# A nanobody against the helix and strand edge of a UPF0102 protein

The starting nanobody sat across a helix of its target, UPF0102 protein A3J85_06385 from Desulfobacteraceae, with CDR3 reaching along a neighbouring strand. All structures and outcomes here are computed predictions, and none has been verified by experiment.

Target: MPDDRKFLGREGESAALEFLQTHGFKILETNFRTRAAEIDMIAKDHETLCFIEVKTRRSIKKGLPKESVTPSKQHKIILGASFYLKKHRLLESRIRFDVIEVFEKEGRFEFNLIKNAFQAG

Starting design: QVQLQESGGGLVQAGGSLRLSCAASAATSRINVMGWYRQAPGKERAAAAAASRRGYTYAADSVKGRFTISRDNAKNTVYLQMNSLKPEDTAVYYCAAYVSGIPSEKYWGQGTQVTVSS

Structure prediction before any mutation:
């Protein structure tokens, strides 16, 4: 049988991309990979370069404490961002690390965009 | 390539209504988002409202409750119903569209003038 979690994850990321575009983000890259990290989306919010983690969940209000991006994952994302900035000669850019939570219910997605969810350093 | 054809602008008295339309043509890729920006005299172009193919919407605080955006995916057309118009809504309104693809590309219409007189 198909793995519904992997399919829903892919559709959730696609829906998050559309949501960000409706809120004025210009999407520059998806699934940026290094040996150390993968960054789900890289986008511009006006002049700010955003490194965005997509968290896809099956239901809203699981009733558990909110789960932030772990420190280990944050470190990996920050390292990946540094590589992206160096590769594209953007080291002087204004940057931000965002999280978008994606919840699926009855064939529709809901979103919670958390701007500046964590910081480098 | 995407070509955006706007219609519905014009002159209207304060308190009145207008309905803008924007049809996209020649698209070889799916159009993810269509919407409206506006540029008032002496100001920067700013987002007014947008709608995604999946039905997600955005509206600027300055127009919430007065402007309603809707989209007909089959016709690749977006509509902006503007009610309770005020002189400060006077601006050139530009249709904009994001097509599918990475990096994303935004396309612009040529703009339509909306003038609200007192």
């Amino acid at each position: 049988m198909p793995d519904d979690r992997k399919f829903l994850g892919r559709e959730g990321e696609s829906a998050a991309l559309e949501f960000l575009q409706t809120h004025g983000f210009k999407i520059l890259e998806t699934n940026f990979r290094t040996r150390a990290a993968e960054i789900d989306m890289i986008a511009k919010d006006h002049e700010t370069l955003c490194f965005i983690e997509v968290k896809t969940r099956r239901s809203i209000k699981k009733g558990l404490p909110k789960e932030s991006v772990t420190p280990s994952k944050q470190h990996k994302i920050i390292l990946g961002a540094s590589f992206y900035l160096k590769k594209h000669r953007l080291l002087e850019s204004r940057i931000r690390f965002d999280v978008i939570e994606v919840f699926e219910k009855e064939g529709r997605f809901e979103f919670n965009l958390i701007k500046n969810a964590f910081q480098a350093g | 390539q995407v070509q955006l054809q706007e219609s519905g602008g014009g002159l209207v008295q304060a308190g009145g209504s207008l309905r803008l339309s924007c049809a996209a043509s020649a698209a070889t890729s799916r159009i993810n988002v269509m919407g409206w920006y506006r540029q008032a005299p002496g100001k920067e172009r700013a987002a007014a409202a947008a709608a995604s193919r999946r039905g997600y919407t955005y509206a600027a605080d300055s127009v919430k409750g007065r402007f309603t955006i809707s989209r007909d995916n089959a016709k690749n057309t977006v509509y902006l119903q503007m009610n309770s118009l005020k002189p400060e809504d006077t601006a050139v309104y530009y249709c904009a569209a994001y097509v599918s693809g990475i990096p994303s590309e935004k396309y612009w219409g040529q703009g339509t003038q909306v003038t609200v007189s007192s």

Numbering is sequential along each chain rather than by an antibody scheme. In CDR1, N32 and V33 met target helix residues E18, Q21 and T22. CDR2 followed the same helix, from R54 at target E11 and E18 to Y58 at target T22 and H23, while its Y56 reached target F109 and F111. In CDR3, Y98 lay against target Q21 and hydrogen-bonded to the backbone of target F25, and I102, P103 and S104 lined the target strand from I27 to T30.

## CDR1 and CDR2 along the helix

The first mutant, G55L with Y58L in CDR2, ranked far lower than the start. G55 had only grazed target R108, whereas Y58 had rested on target T22 and H23. The mutant could not be placed reliably, so its contacts were unknown. Losing either glycine's flexibility or the aromatic ring may have mattered.

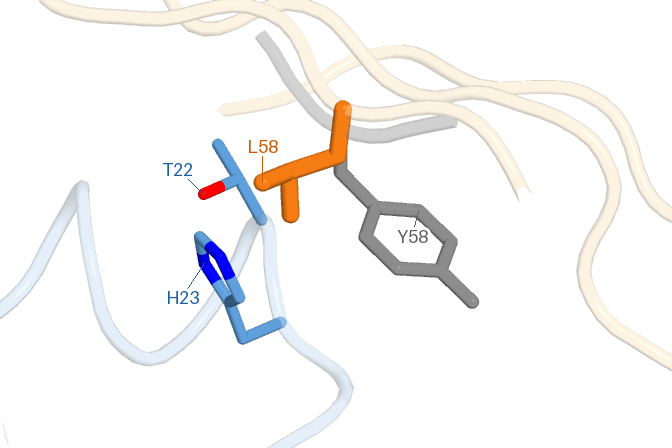
Y58L overlaid on the earlier pose, with the old side chain gray, the new one orange and target T22 and H23 blue. The close-ups each come from a single predicted structure, whose polar contacts are dashed; the text goes by what most predictions agree on, which may be fewer bonds.

N32Y and V33Y, both in CDR1, were predicted to diminish binding sharply. N32 had hydrogen-bonded to target Q21, and V33 had nestled against target Q21 and T22. No convincing complex emerged, perhaps because two tyrosines needed more room than the helix allowed.

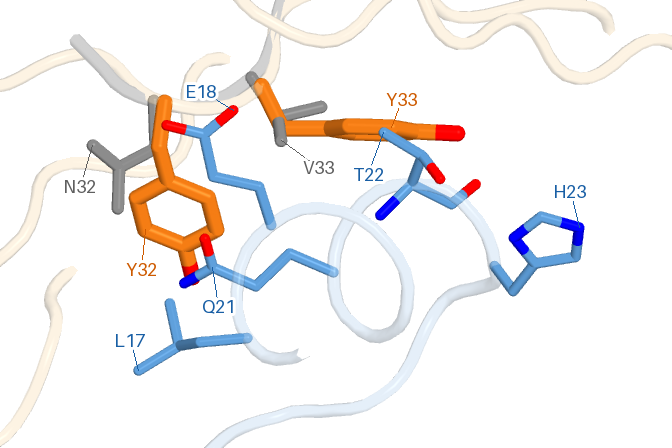
N32Y and V33Y overlaid on the earlier pose near target E18, Q21 and T22.

Pairing R54D in CDR2 with I102V in CDR3 gave a large predicted loss. R54 had formed salt bridges with target E11 and E18, and I102 had touched target I27, E29 and T30. The new arrangement was uncertain, but aspartate would probably repel those glutamates, and valine would have less reach toward the strand.

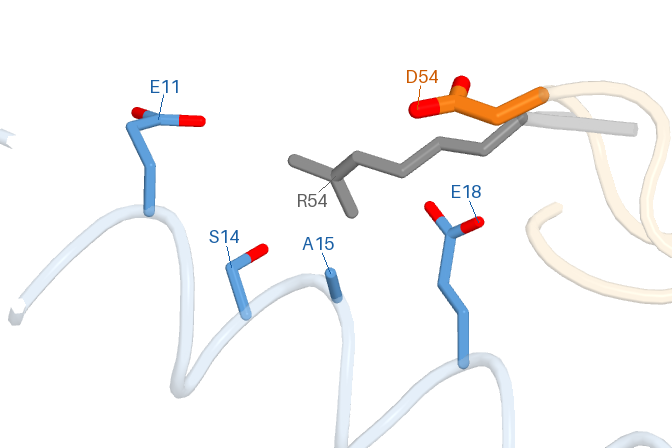
R54D overlaid on the earlier pose near target E11, S14, A15 and E18.

With R54Y in CDR2 and V99L in CDR3, the modelled interaction got stronger. Y54 gave up arginine's salt bridges but lay against target E11, S14, A15, E18 and F109, and hydrogen-bonded to E11. L99 just brushed target Q21, where valine had made no steady contact.

Binder V33 and R53 also gained contacts with target E18, while binder S52 lost its hydrogen bond to it. Binder Y56 and I102 let go of target F109 and T30, respectively. A flat ring may suit the surface between the helix and F109, although neither substitution was tested alone. Both were carried forward in the new running best.

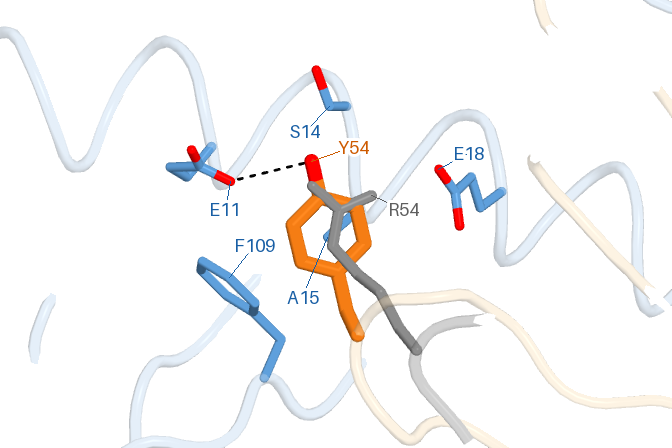
R54Y beside target E11, S14, A15, E18 and F109.

## Around target E18, Q21 and T22

V33L in CDR1 and L99Y in CDR3 had a strongly negative predicted effect. V33 had fitted among target E18, Q21 and T22, while L99 had been peripheral. No dependable pose was found. Leucine may have overfilled the valine's site, but the new tyrosine could also have interfered.

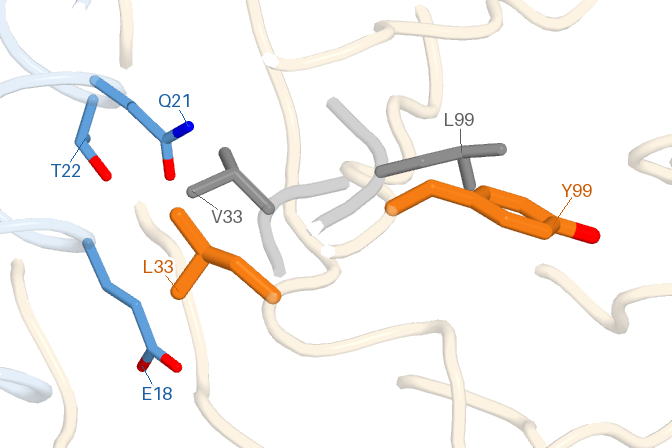
V33L and L99Y near target E18, Q21 and T22.

The CDR3 mutant Y98F with I102V ranked far below the running best. Y98 had contacted target Q21, and I102 target I27. Removing just a hydroxyl and a methyl group left the nanobody without a credible placement, a larger effect than those contacts readily explained.

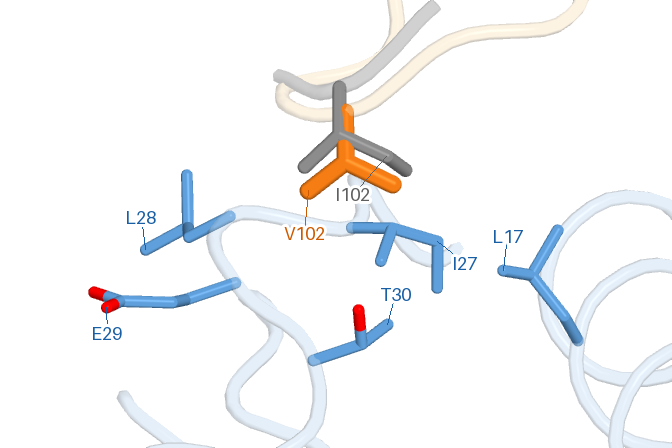
I102V beside target L17 and I27 through T30.

A large predicted loss followed N32D in CDR1 and P103W in CDR3. N32 had touched target E18 and hydrogen-bonded to target Q21, and P103 had leaned on target L28. The mutant's position was unresolved. Aspartate would bring negative charge close to E18, while tryptophan would add bulk and release proline's restraint on the loop.

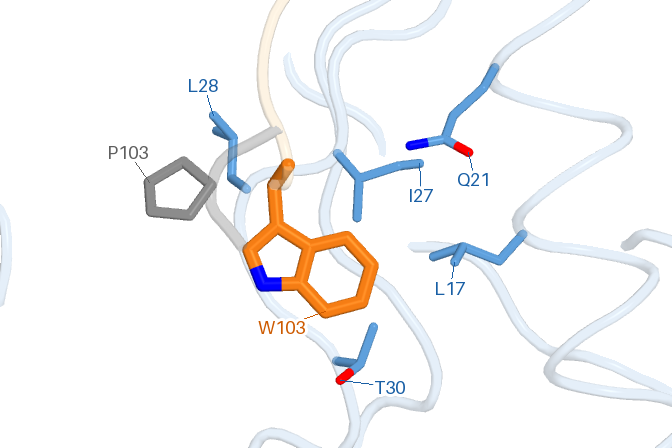
P103W near target Q21, I27, L28 and T30.

R53M and Y56A in CDR2 made the modelled interaction much weaker. In the running best, R53 had by now been modelled with a salt bridge to target E18, and Y56 lay against target F19, T22, H23 and F111, hydrogen-bonding to H23. Methionine lacks the charge and alanine the ring, so either could explain why the mutant found no clear seat.

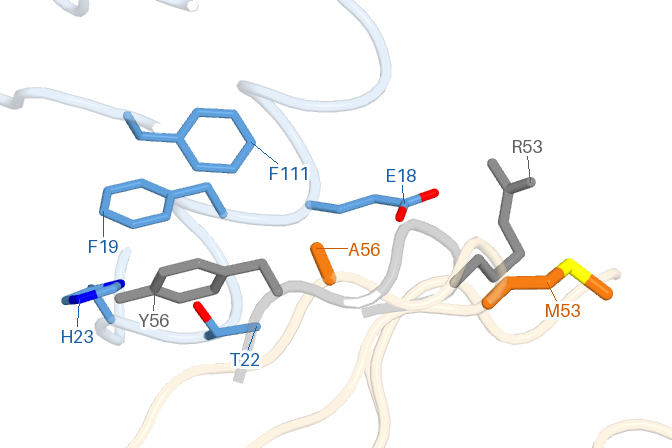
R53M and Y56A with target E18, F19, T22, H23 and F111.

For V33F in CDR1 with S52Y in CDR2, the predicted effect was strongly negative. Both original side chains were small and touched target E18, with V33 also meeting target Q21 and T22. Two rings may have held the loops off the helix, though there was no trustworthy pose to show it.

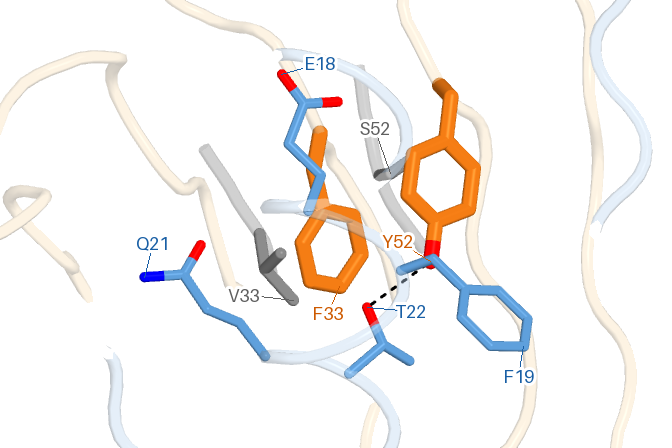
V33F and S52Y near target E18, F19, Q21 and T22.

## The helix end and the adjoining strand

Combining N32Q in CDR1 with Y58A in CDR2 was predicted to diminish binding greatly. Glutamine lengthened the amide side chain that had hydrogen-bonded to target Q21, and alanine removed the ring that had met target H23. New contacts could not be assigned, leaving both a misplaced amide and lost packing plausible.

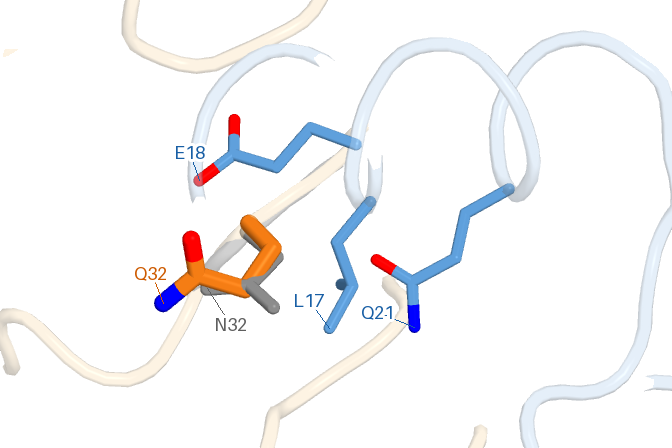
N32Q overlaid on the earlier pose near target L17, E18 and Q21.

Y58R in CDR2 and I102L in CDR3 were predicted to boost binding. R58 kept the contact with target H23, as a long arginine side chain can do without a ring. L102 reached target I27, E29 and T30, where isoleucine in the running best had held only I27. Binder S104 also gained a hydrogen bond to target Q21 and packing against target K26 and I27.

Leucine branches farther from the backbone than isoleucine, which may have let CDR3 settle along the strand, but R58 could share the credit. This mutant became the running best.

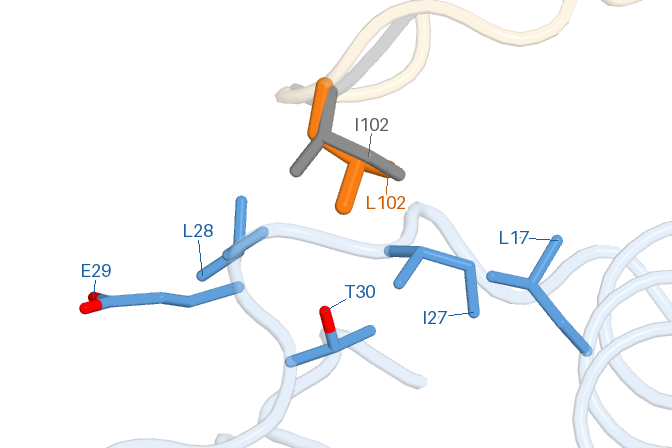
I102L beside target L17 and I27 through T30.

V33Y in CDR1 with A50S in CDR2 ranked far lower. V33 and A50 had both pressed against target T22, and the mutant had no well-defined fit. Tyrosine may have crowded that spot, or serine may have buried a hydroxyl without a partner.

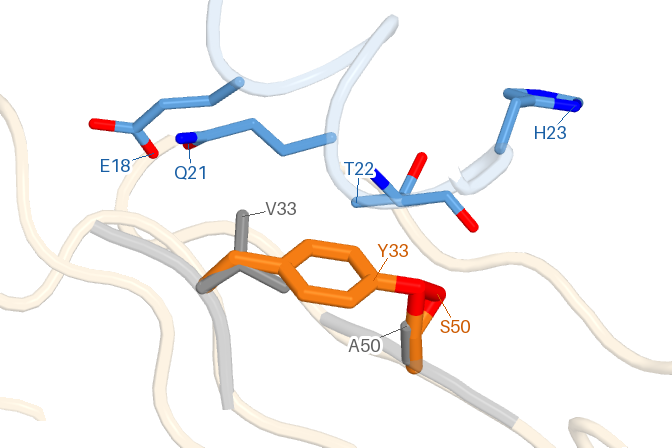
V33Y and A50S overlaid on the earlier pose near target E18, Q21, T22 and H23.

N32Q in CDR1 plus S104T in CDR3 produced a steep predicted loss. N32 and S104 had both hydrogen-bonded to target Q21, and S104 also to the backbone of target I27. Each replacement kept its polar group, so altered reach or branching may have been the problem, though the binding geometry remained unclear.

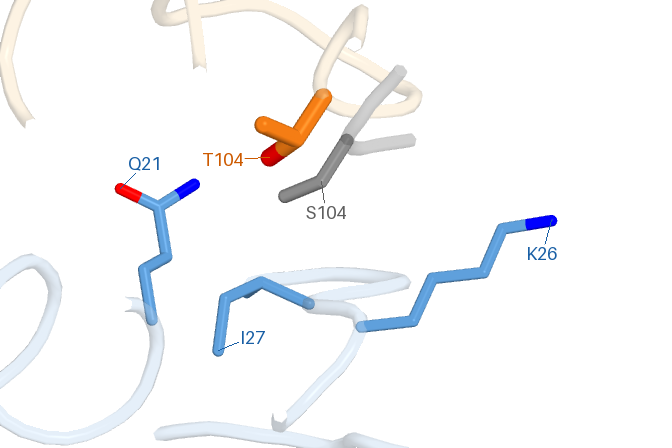
S104T overlaid on the earlier pose near target Q21, K26 and I27.

With V33A in CDR1 and Y98L in CDR3, the modelled interaction weakened greatly. V33 and Y98 had both bordered target Q21, and V33 also target E18 and T22. The complex could not be modelled with confidence, but smaller side chains might have left gaps against the helix.

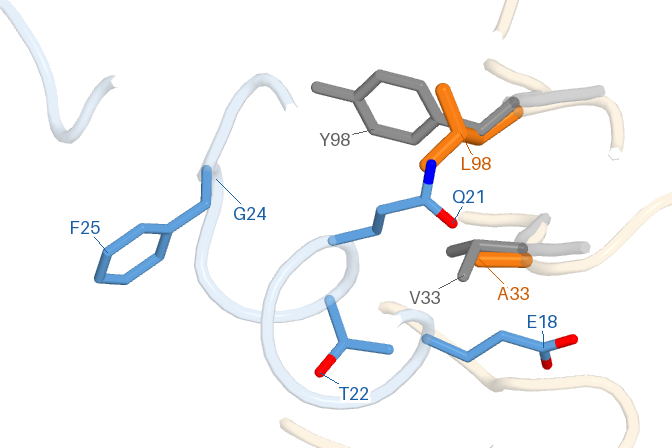
V33A and Y98L overlaid on the earlier pose near target E18, Q21, T22 and F25.

## CDR2's aromatic contacts and the CDR3 edge

A51L and Y54W in CDR2 brought a large predicted loss. A51 had skimmed target T22, and L51 found no steady partner. W54 kept tyrosine's contacts with target S14, A15, E18 and F109, hydrogen-bonded to S14 and E18, and touched target E11, which Y54 no longer did in the running best.

However, binder R53 lost its salt bridge and packing with target E18, and binder Y56 its hydrogen bond to target H23. Extra bulk at either position may have disturbed the rest of the loop.

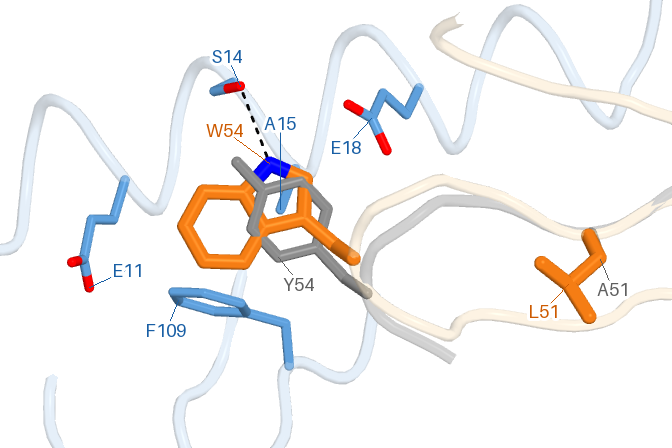
Y54W and A51L with target E11, S14, A15, E18 and F109.

Y54F in CDR2 with Y98F in CDR3 ranked much lower. F54 kept target A15 and E18 but lost S14 and F109, while F98 still met target Q21. Binder E105 gained a salt bridge to target K26, but binder S104 lost its packing there and its hydrogen bond to Q21. At least one tyrosine hydroxyl therefore seemed to matter, possibly by positioning its ring.

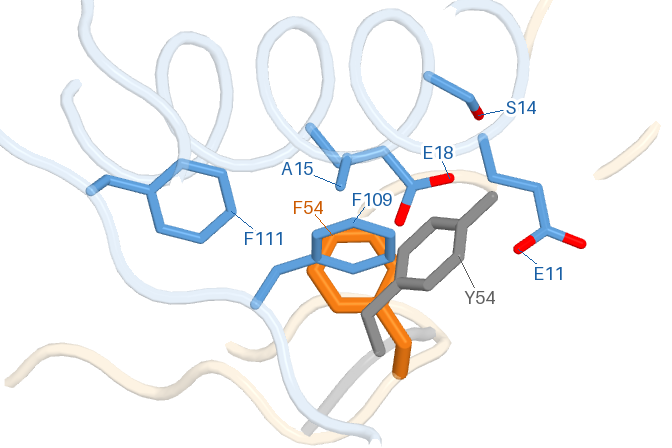
Y54F near target S14, A15, E18, F109 and F111.

The predicted effect of R53K in CDR2 and S104F in CDR3 was severely negative. R53 had paired with target E18, and S104 had fitted closely against target Q21, K26 and I27. No reliable placement emerged. Since lysine kept the charge, the bulky phenylalanine was the likelier cause, though this pair could not establish that.

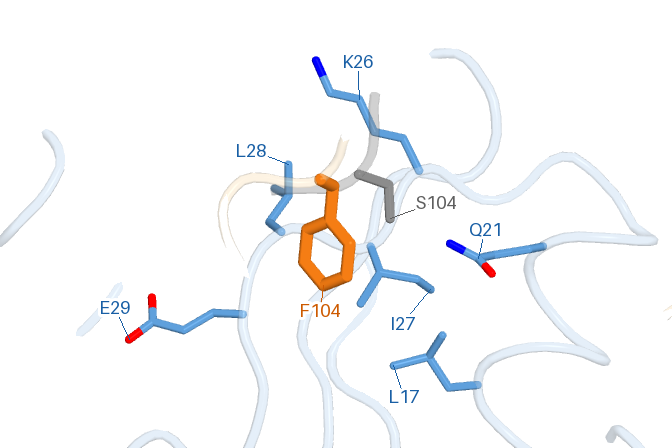
S104F overlaid on the earlier pose near target Q21, K26 and I27.

Y56V and R58N in CDR2 were predicted to diminish binding substantially. V56 retained target F19 and F111 but lost tyrosine's contacts with target T22 and H23. N58 kept H23 and added packing against T22 and a hydrogen bond to its backbone. Across the interface, binder S104 lost its hydrogen bond to target Q21 and its packing with target K26 and I27, suggesting that changes in CDR2 could loosen CDR3.

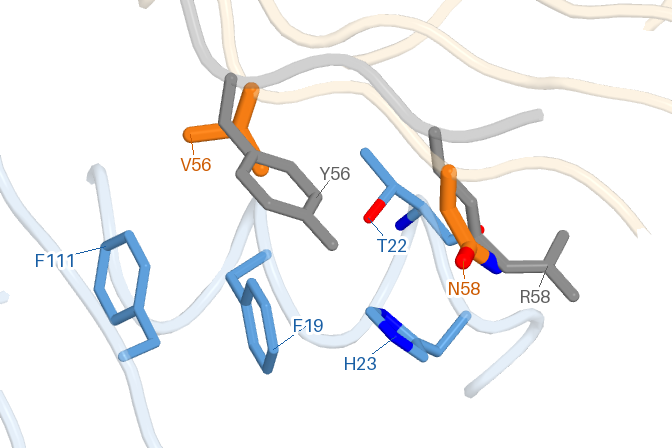
Y56V and R58N beside target F19, T22, H23 and F111.

## The whole interface

The best design carried R54Y, Y58R, V99L and I102L. It ranked far higher than the start, with moderate confidence in its predicted interface.

Final design: QVQLQESGGGLVQAGGSLRLSCAASAATSRINVMGWYRQAPGKERAAAAAASRYGYTRAADSVKGRFTISRDNAKNTVYLQMNSLKPEDTAVYYCAAYLSGLPSEKYWGQGTQVTVSS

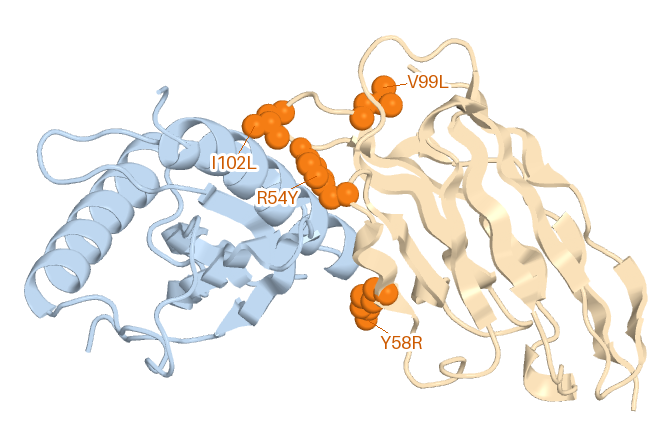
The final complex, with the target pale blue, the binder pale orange and side chains that differ from the start as orange spheres.

The predictions favored a binder that covered the target helix and held the adjoining strand. Because substitutions came in pairs, the preferences at single positions are inferences.

At the centre, they favored compact binder residues: N32 to hydrogen-bond with target Q21, and V33, A50 and S52 to fit around target E18 and T22. Around these, they favored positive R53 against target E18, tyrosine at 54 and 56 to span from the helix to target F109 and F111, Y98 beside target Q21, and a long side chain such as R58 at target H23. Along the strand, they favored hydrophobic L102, P103 and a small, hydrogen-bonding S104.

The changes to avoid in the binder were resizing V33, enlarging S52 or S104, placing acidic residues near target E11 and E18, and trimming the tyrosines at 54, 56 and 98. Every mutant containing one of these ranked far lower.